# Shaping a nanobody interface with a KTSC domain protein

The target is a KTSC domain-containing protein from Pseudomonadota. The site combines an acidic stretch, neighboring aromatic residues and the C-terminal tail.

Target sequence: MGINKGEAFAARDIYIDYDFEEVTYRWDHREQKIYVKFYGDQELTDPVAHDNRLYNEALRFGREITREQYEQGFVRR

Starting nanobody: QVQLQESGGGLVQPGGSLRLSCAASGFTFSKHSMYWVRQAPEKGLEWVSTIRVYNSRTYYADSVKGRFTVSRDNAKNTLYLQMNSLKPEDAAQYYCAKRVPISNGGRELYRGQGTQVTVSS

Predicted starting complex, target first:
């Protein structure tokens, strides 16, 4: 369980679902920035800090999803 | 722009029932989890119930399990709370609520003006 921050974060974009808090994240590996999208809402414009507590909970307890799942804004649990 | 308007509160005897309604507008109701919270005088805000987005799974505080039922009608943009077997401890201002994003990447709870429930003999 959880998301491994290692080599994948350098190589590709990563999309994370954290169902308990009804939130998803997009890691942009080119910009090295994190964006958040809460269920039912549009992605927030400003990036999230790397030490953000909710983001780090999502890395620890969430699951990786596809870009399509992230963009669609739908999560099944 | 989000608007939540609670109704259906009133005075009931212990053991009585009430049904609260919450009319929602300004957002796509069916895409959001909804919450009931309450506040008694000189007490903090207490979570009562959640109904999840999409699968409509429901959750309740231990103090109300078996007595309260949350439901939603997505076609009418309305959230409900059926309250049975009411106790004096249930007397409070009841609010429906939703989470709204804030600029720091977190969320806060947006609630309506509330509806008063009073339980007395």
């Amino acid at each position: 369980m959880g998301i491994n921050k290692g080599e994948a974060f350098a190589a590709r974009d990563i999309y994370i679902d954290y169902d308990f808090e009804e939130v998803t994240y997009r890691w942009d590996h080119r910009e090295q920035k994190i964006y958040v999208k809460f269920y039912g809402d549009q992605e927030l414009t400003d990036p999230v800090a790397h030490d953000n507590r909710l983001y780090n909970e999502a890395l620890r307890f969430g699951r990786e999803i596809t870009r399509e799942q992230y963009e669609q804004g739908f999560v099944r649990r | 722009q989000v608007q939540l308007q609670e109704s259906g509160g009133g005075l009931v005897q212990p053991g009585g029932s009430l049904r609260l309604s919450c009319a929602a507008s300004g957002f796509t109701f069916s895409k959001h989890s909804m919450y009931w919270v309450r506040q008694a005088p000189e007490k903090g805000l207490e979570w009562v119930s959640t109904i999840r987005v999409y699968n409509s799974r429901t959750y309740y505080a231990d103090s109300v399990k078996g007595r309260f039922t949350v439901s939603r009608d997505n076609a009418k943009n309305t959230l409900y709370l059926q309250m049975n077997s009411l106790k004096p401890e249930d007397a409070a201002q009841y609010y429906c609520a939703k989470r709204v994003p804030i600029s720091n990447g977190g969320r806060e709870l947006y609630r309506g003006q509330g509806t008063q429930v009073t339980v007395s003999s």

Numbering is sequential along each chain, and residues belong to the nanobody unless assigned to the target. Initially, CDR1 meets target G40 and E22, CDR2 reaches target D19, E22 and F74, and CDR3 covers target E21, F38, D41 and L44. All structures and binding effects are computational predictions, with no experimental measurements behind them. Each variant is built on and compared with the baseline, the best design so far.

## CDR2 and CDR3 across the site

The first variant, R52S with I102T, underperforms in silico. R52 in CDR2 forms salt bridges with target D19 and E22, whereas I102 in CDR3 only grazes target L44. The variant has no reliable pose; losing the positive charge is the likelier cause, though the mutations are not separated.

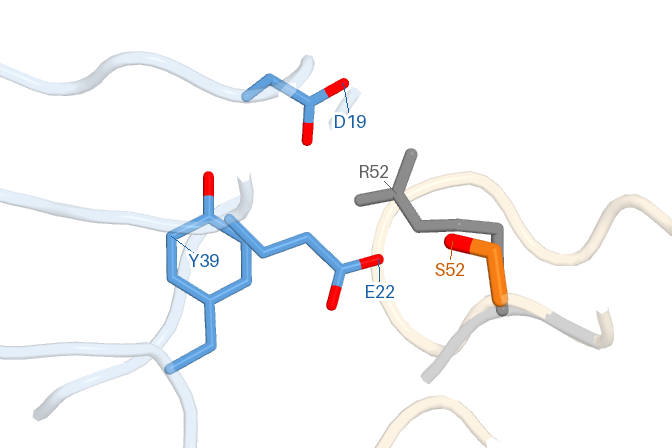
R52S overlaid on the baseline pose near target D19 and E22, with the old side chain gray, the new one orange and target residues blue. Throughout, dashed lines are the polar contacts of just the one model drawn; the description keeps to bonds found in a majority of the models.

G106D in CDR3 is favored by the calculation and becomes the baseline. Glycine brushes target F38, and aspartate adds only a light touch on target N52. The benefit may be indirect: V53 now rests against target V75, and the N104 backbone hydrogen-bonds to target N52.

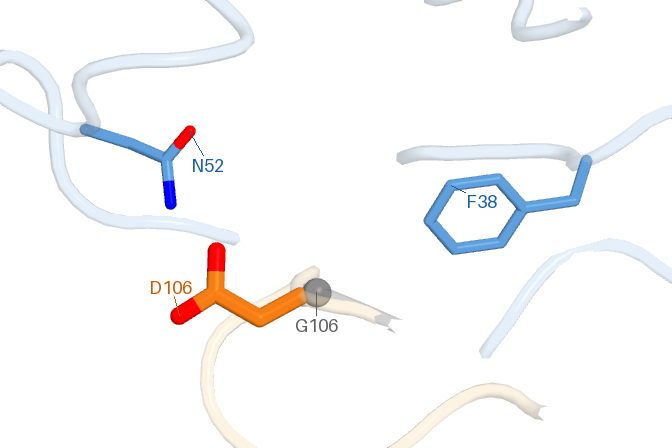
G106D beside target F38 and N52.

Combining Y54S and N55D in CDR2 outperforms the baseline in silico, and both are kept. Tyrosine lies against target R77, while serine hydrogen-bonds to target E22 and contacts target Y39. D55 grazes target R76, where N55 has no steady partner, and V53 gains a backbone-to-backbone hydrogen bond with that arginine. A smaller residue at 54 may let the loop settle closer.

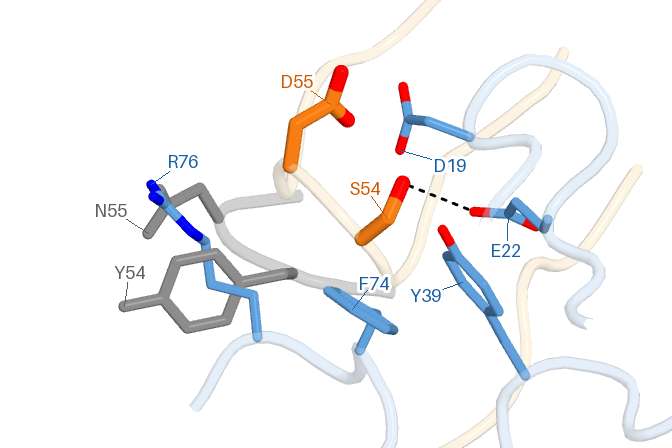
Y54S and N55D near target E22, Y39 and R76, with the old binder overlaid on the new pose.

## CDR3 and its CDR1 neighbors

Y35L with G105S is disfavored by the calculation. In CDR1, leucine gives up tyrosine's faint contact with target E22. S105 gains a hydrogen bond to target N52, but N104 loses its own and bonds to the target D46 backbone. S54 and P101 also switch partners, so the new bond comes with a wider rearrangement.

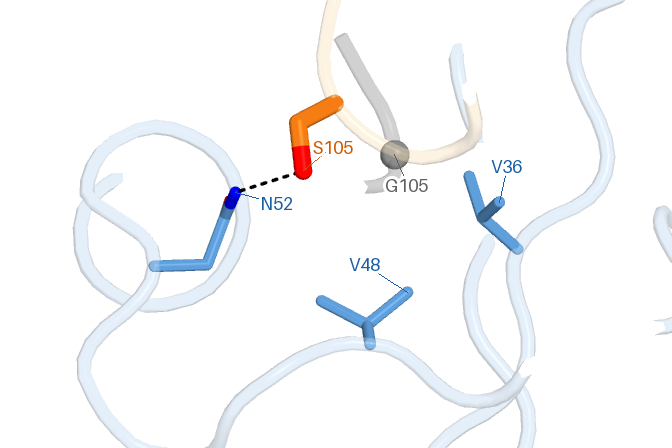
G105S among target V36, V48 and N52.

S33H, V53Y and G105Y together underperform badly in silico, leaving no dependable pose. In the baseline, S33 hydrogen-bonds to target E22, V53 lies against target V75, and G105 skims a largely hydrophobic patch including target V36, F38 and V48. All three replacements are larger, which suggests crowding.

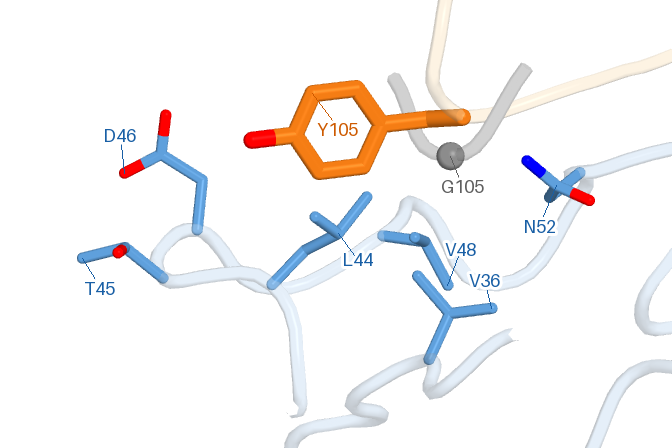
G105Y near target V36, L44, V48 and N52.

P101A performs about the same in silico and is not adopted. Alanine contacts target F38 and L44 just as proline does, so a small nonpolar side chain appears sufficient, even without the ring.

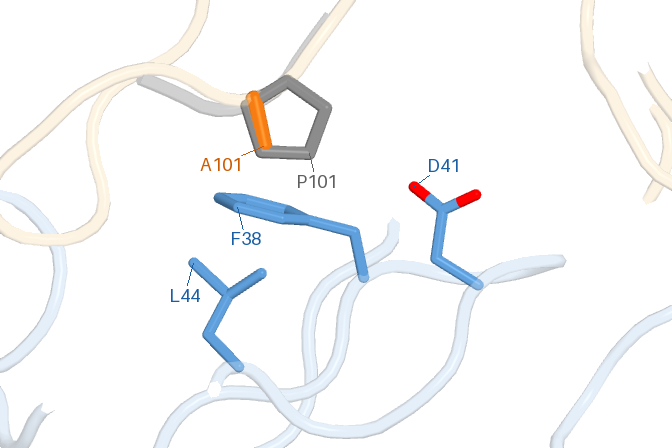
P101A beside target F38, D41 and L44.

The CDR3 combination R99Y, G105N and R107Y is strongly disfavored by the calculation. Both arginines form salt bridges with target E21, and R107 also bonds to its backbone and leans on target F38. The variant cannot be placed confidently, plausibly because neutral tyrosines leave that glutamate without a countercharge.

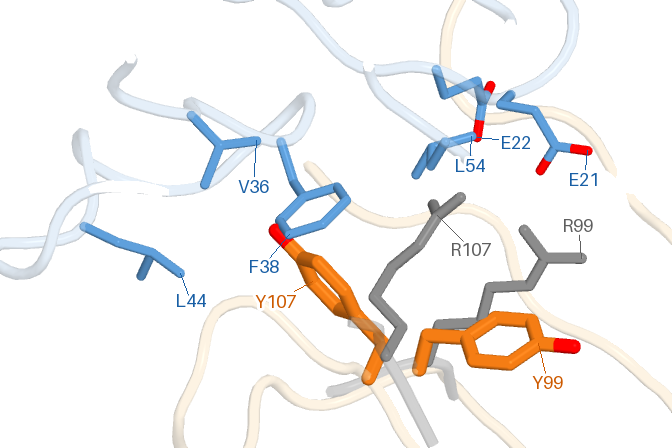
R99Y and R107Y overlaid on the baseline pose around target E21 and F38.

## Between the acidic stretch and the tail

A variant carrying K31N, S54Y and R99N underperforms by a wide margin in silico. N31 retains lysine's contact with target V75 but loses target G40, and N99 gives up the salt bridge to target E21. Y54 exchanges serine's bonds to target E22 for contacts with target F74 and R77. Any of these changes could contribute.

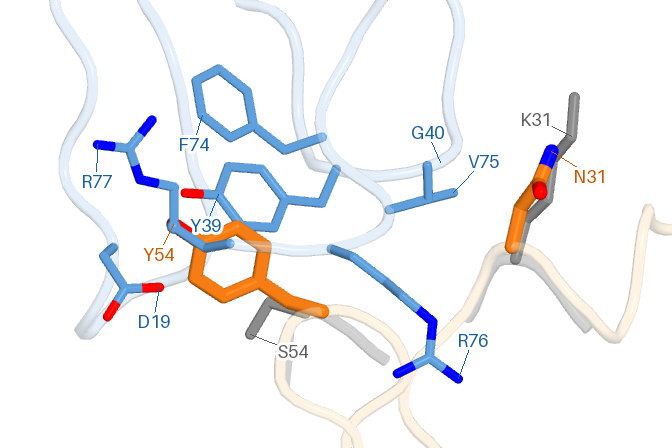
S54Y and K31N near target Y39, G40, F74, V75 and R77.

S54Y alone is also heavily disfavored by the calculation. Tyrosine touches target D19, Y39 and F74 and hydrogen-bonds to target R77, but the bonds to target E22 disappear. So do those from H32 to target G40 and D41, and from V53 to target R76. The ring seems to gain its contacts by unseating its neighbors.

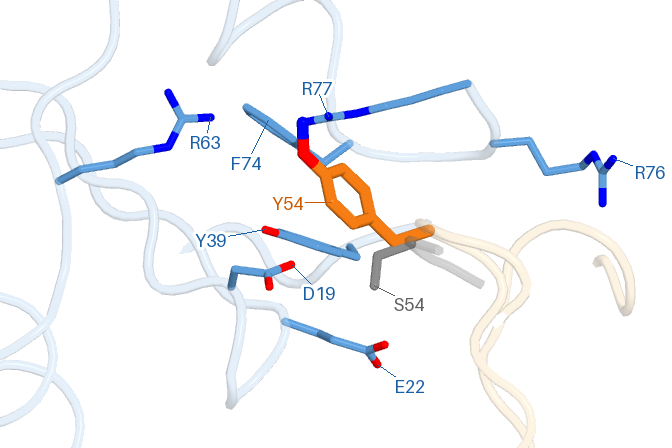
S54Y among target D19, E22, Y39, F74 and R77.

Pairing R52H with D55K greatly underperforms in silico, and no pose is trustworthy. Histidine is shorter than arginine and mostly neutral, a poor substitute for R52's salt bridges and its bonds to the backbone of target D19 and F20. Lysine may also be repelled by target R76, which D55 brushes.

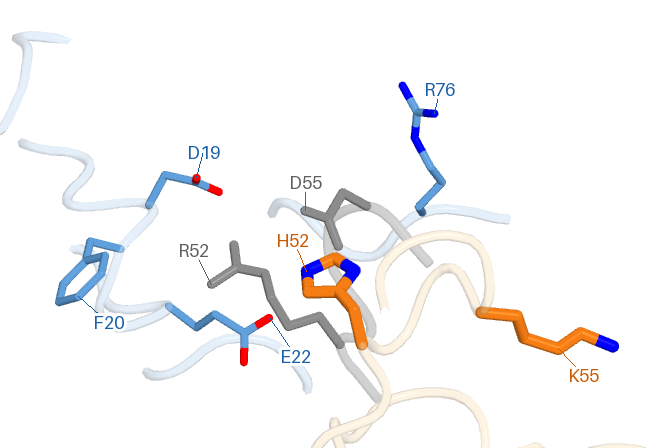
R52H and D55K overlaid on the baseline pose near target D19, E22 and R76.

K31M, S54Y and P101V are sharply disfavored as a set. They alter contacts with target G40, E22 and F38, respectively, and the calculation finds no convincing placement. Since S54Y is costly alone, the result says little about methionine or valine.

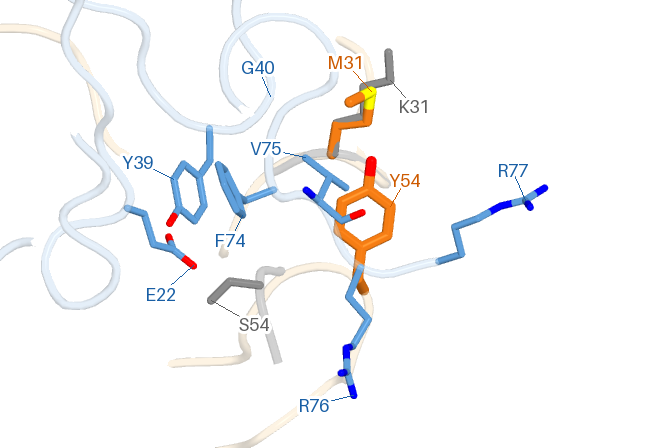
S54Y and K31M overlaid on the baseline pose near target E22, Y39, G40 and V75.

## Around target D19 and E22

S33Y underperforms severely in silico. Serine's short side chain puts its hydroxyl on target E22. Tyrosine carries a hydroxyl too, but beyond a bulky ring that probably does not fit, although no reliable pose is available to confirm this.

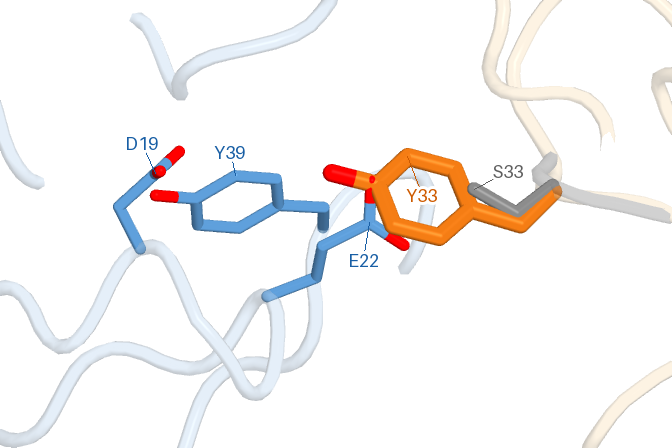
S33Y overlaid on the baseline pose near target D19, E22 and Y39.

R52S by itself is strongly disfavored by the calculation, which no longer settles on a pose. Serine has neither the charge nor the reach to bridge target D19 and E22. This isolated mutation supports R52 as an anchor of the predicted interface.

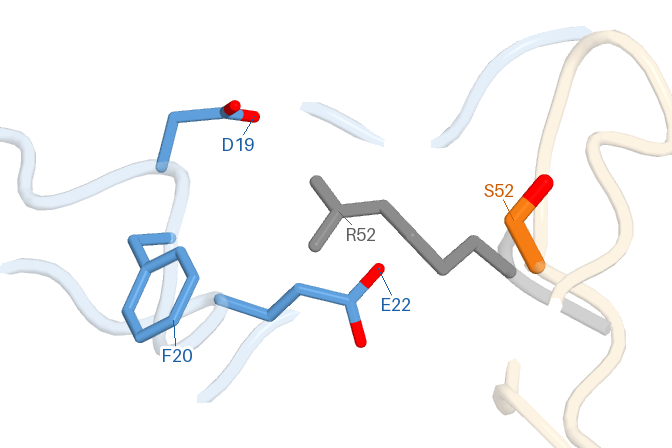
R52S overlaid on the baseline pose beside target D19, F20 and E22.

S33D, R52S and P101Q together underperform greatly in silico, again without a credible pose. Beyond removing the arginine, the variant puts an acid next to target E22 and a polar group against target F38 and L44. R52S alone could account for the outcome.

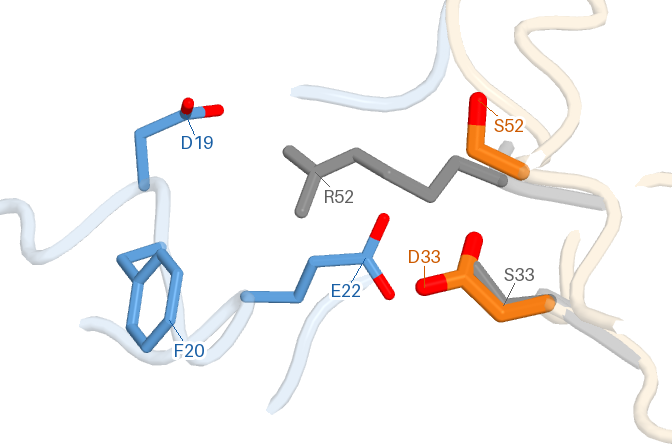
R52S and S33D overlaid on the baseline pose beside target D19, F20 and E22.

## The flanking loops

H32Y in CDR1 is heavily disfavored by the calculation. Histidine rests on target G40 and hydrogen-bonds to its backbone and to target D41. The variant's placement is uncertain, but the longer tyrosine probably cannot reproduce that geometry.

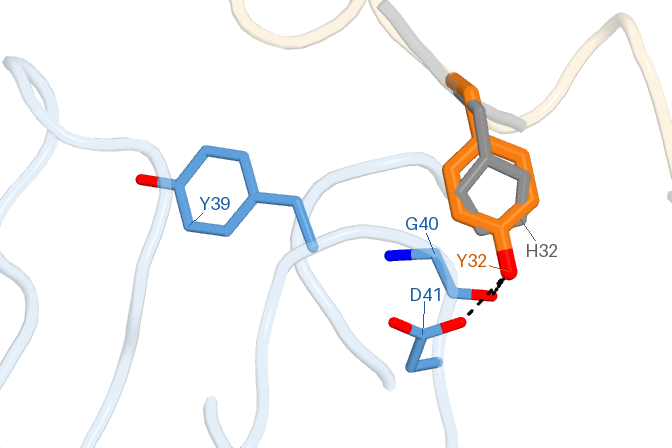
H32Y beside target Y39, G40 and D41.

With R52K and G105F, the design underperforms badly in silico and lacks a dependable pose. Lysine keeps the charge but loses the branched head that lets arginine bond to several partners. Phenylalanine may crowd the patch around target V36 and V48 that glycine skims. Either could be responsible.

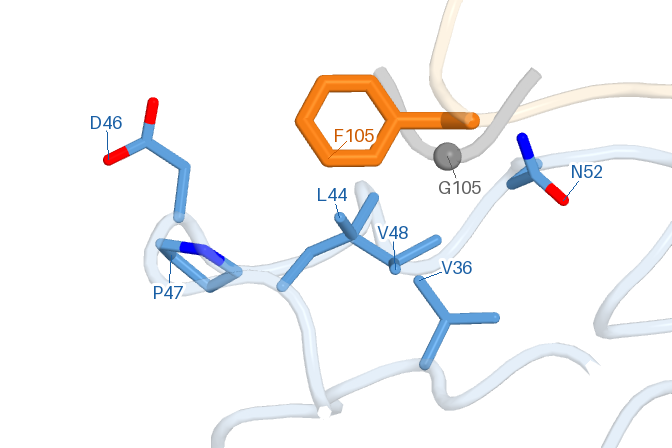
G105F near target V36, L44, V48 and N52.

K31N, S56G and P101A together outperform the baseline in silico and are carried forward. N31 keeps contact with target G40 but drops target V75, G56 grazes target R76 as serine does, and A101 stays against target F38 and L44. V53 gains contact with target Y39, while hydrogen bonds from H32 to target G40 and from S54 to target E22 are lost. These contacts do not clearly explain the gain.

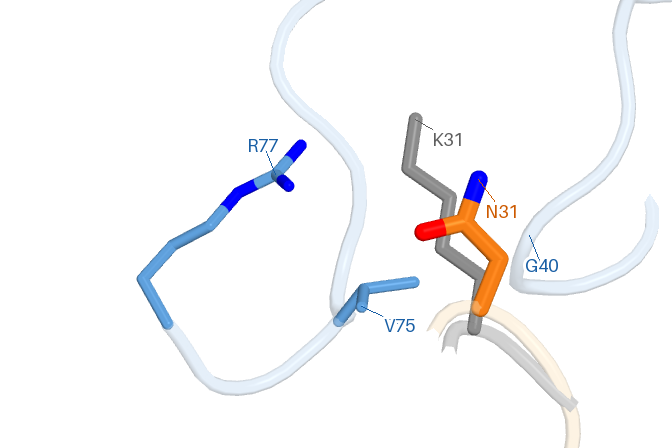
K31N near target G40, V75 and R77.

N31Q, S54D and D55N together are strongly disfavored by the calculation, with no reliable pose. In the baseline, N31 touches target G40, S54 touches target Y39, and the D55 backbone bonds to target R76. Moving the negative charge from 55 to 54 may bring it too near target D19 and E22, though that effect is not isolated.

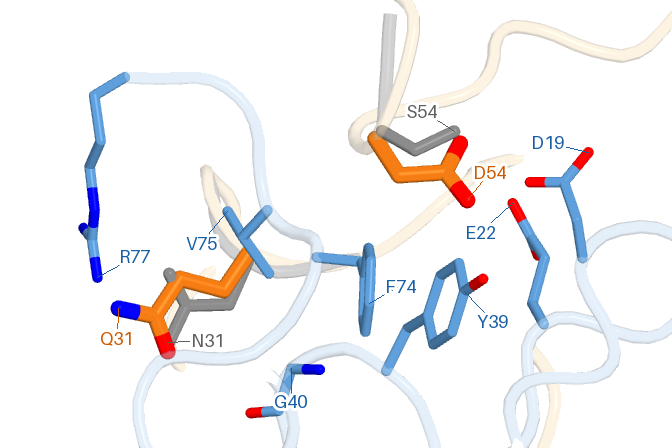
N31Q and S54D overlaid on the baseline pose near target D19, E22, Y39 and G40.

## The whole interface

The best design carries K31N, Y54S, N55D, S56G, P101A and G106D. It far outperforms the starting nanobody in silico, and its interface is predicted with moderate confidence.

Final sequence: QVQLQESGGGLVQPGGSLRLSCAASGFTFSNHSMYWVRQAPEKGLEWVSTIRVSDGRTYYADSVKGRFTVSRDNAKNTLYLQMNSLKPEDAAQYYCAKRVAISNGDRELYRGQGTQVTVSS

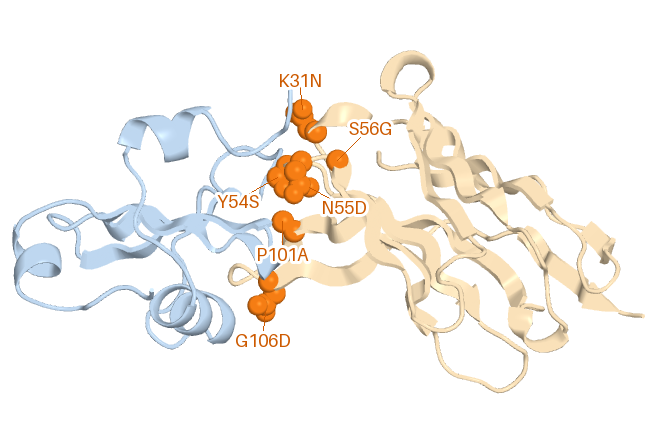
The final complex, with the target pale blue, the binder pale orange and side chains that differ from the start as orange spheres.

The predictions favor a binder that meets the acidic stretch with arginines: R52 for target D19 and E22, and R99 and R107 for target E21, although the latter two are tested only in combinations. They also favor serine at 33 against target E22 and histidine at 32 against target G40.

Around this core, the preferred residues are compact. A small, neutral residue at 54 accompanies V53 packing against target Y39 and V75 and backbone bonds to target R76. Proline or alanine at 101 covers target F38 and L44. Aspartate is favored at 106, and every variant replacing G105 fares worse, though always alongside other mutations.

The calculations argue against removing the arginines, against tyrosine at 32, 33 or 54 and, more tentatively, against acids facing target D19 and E22.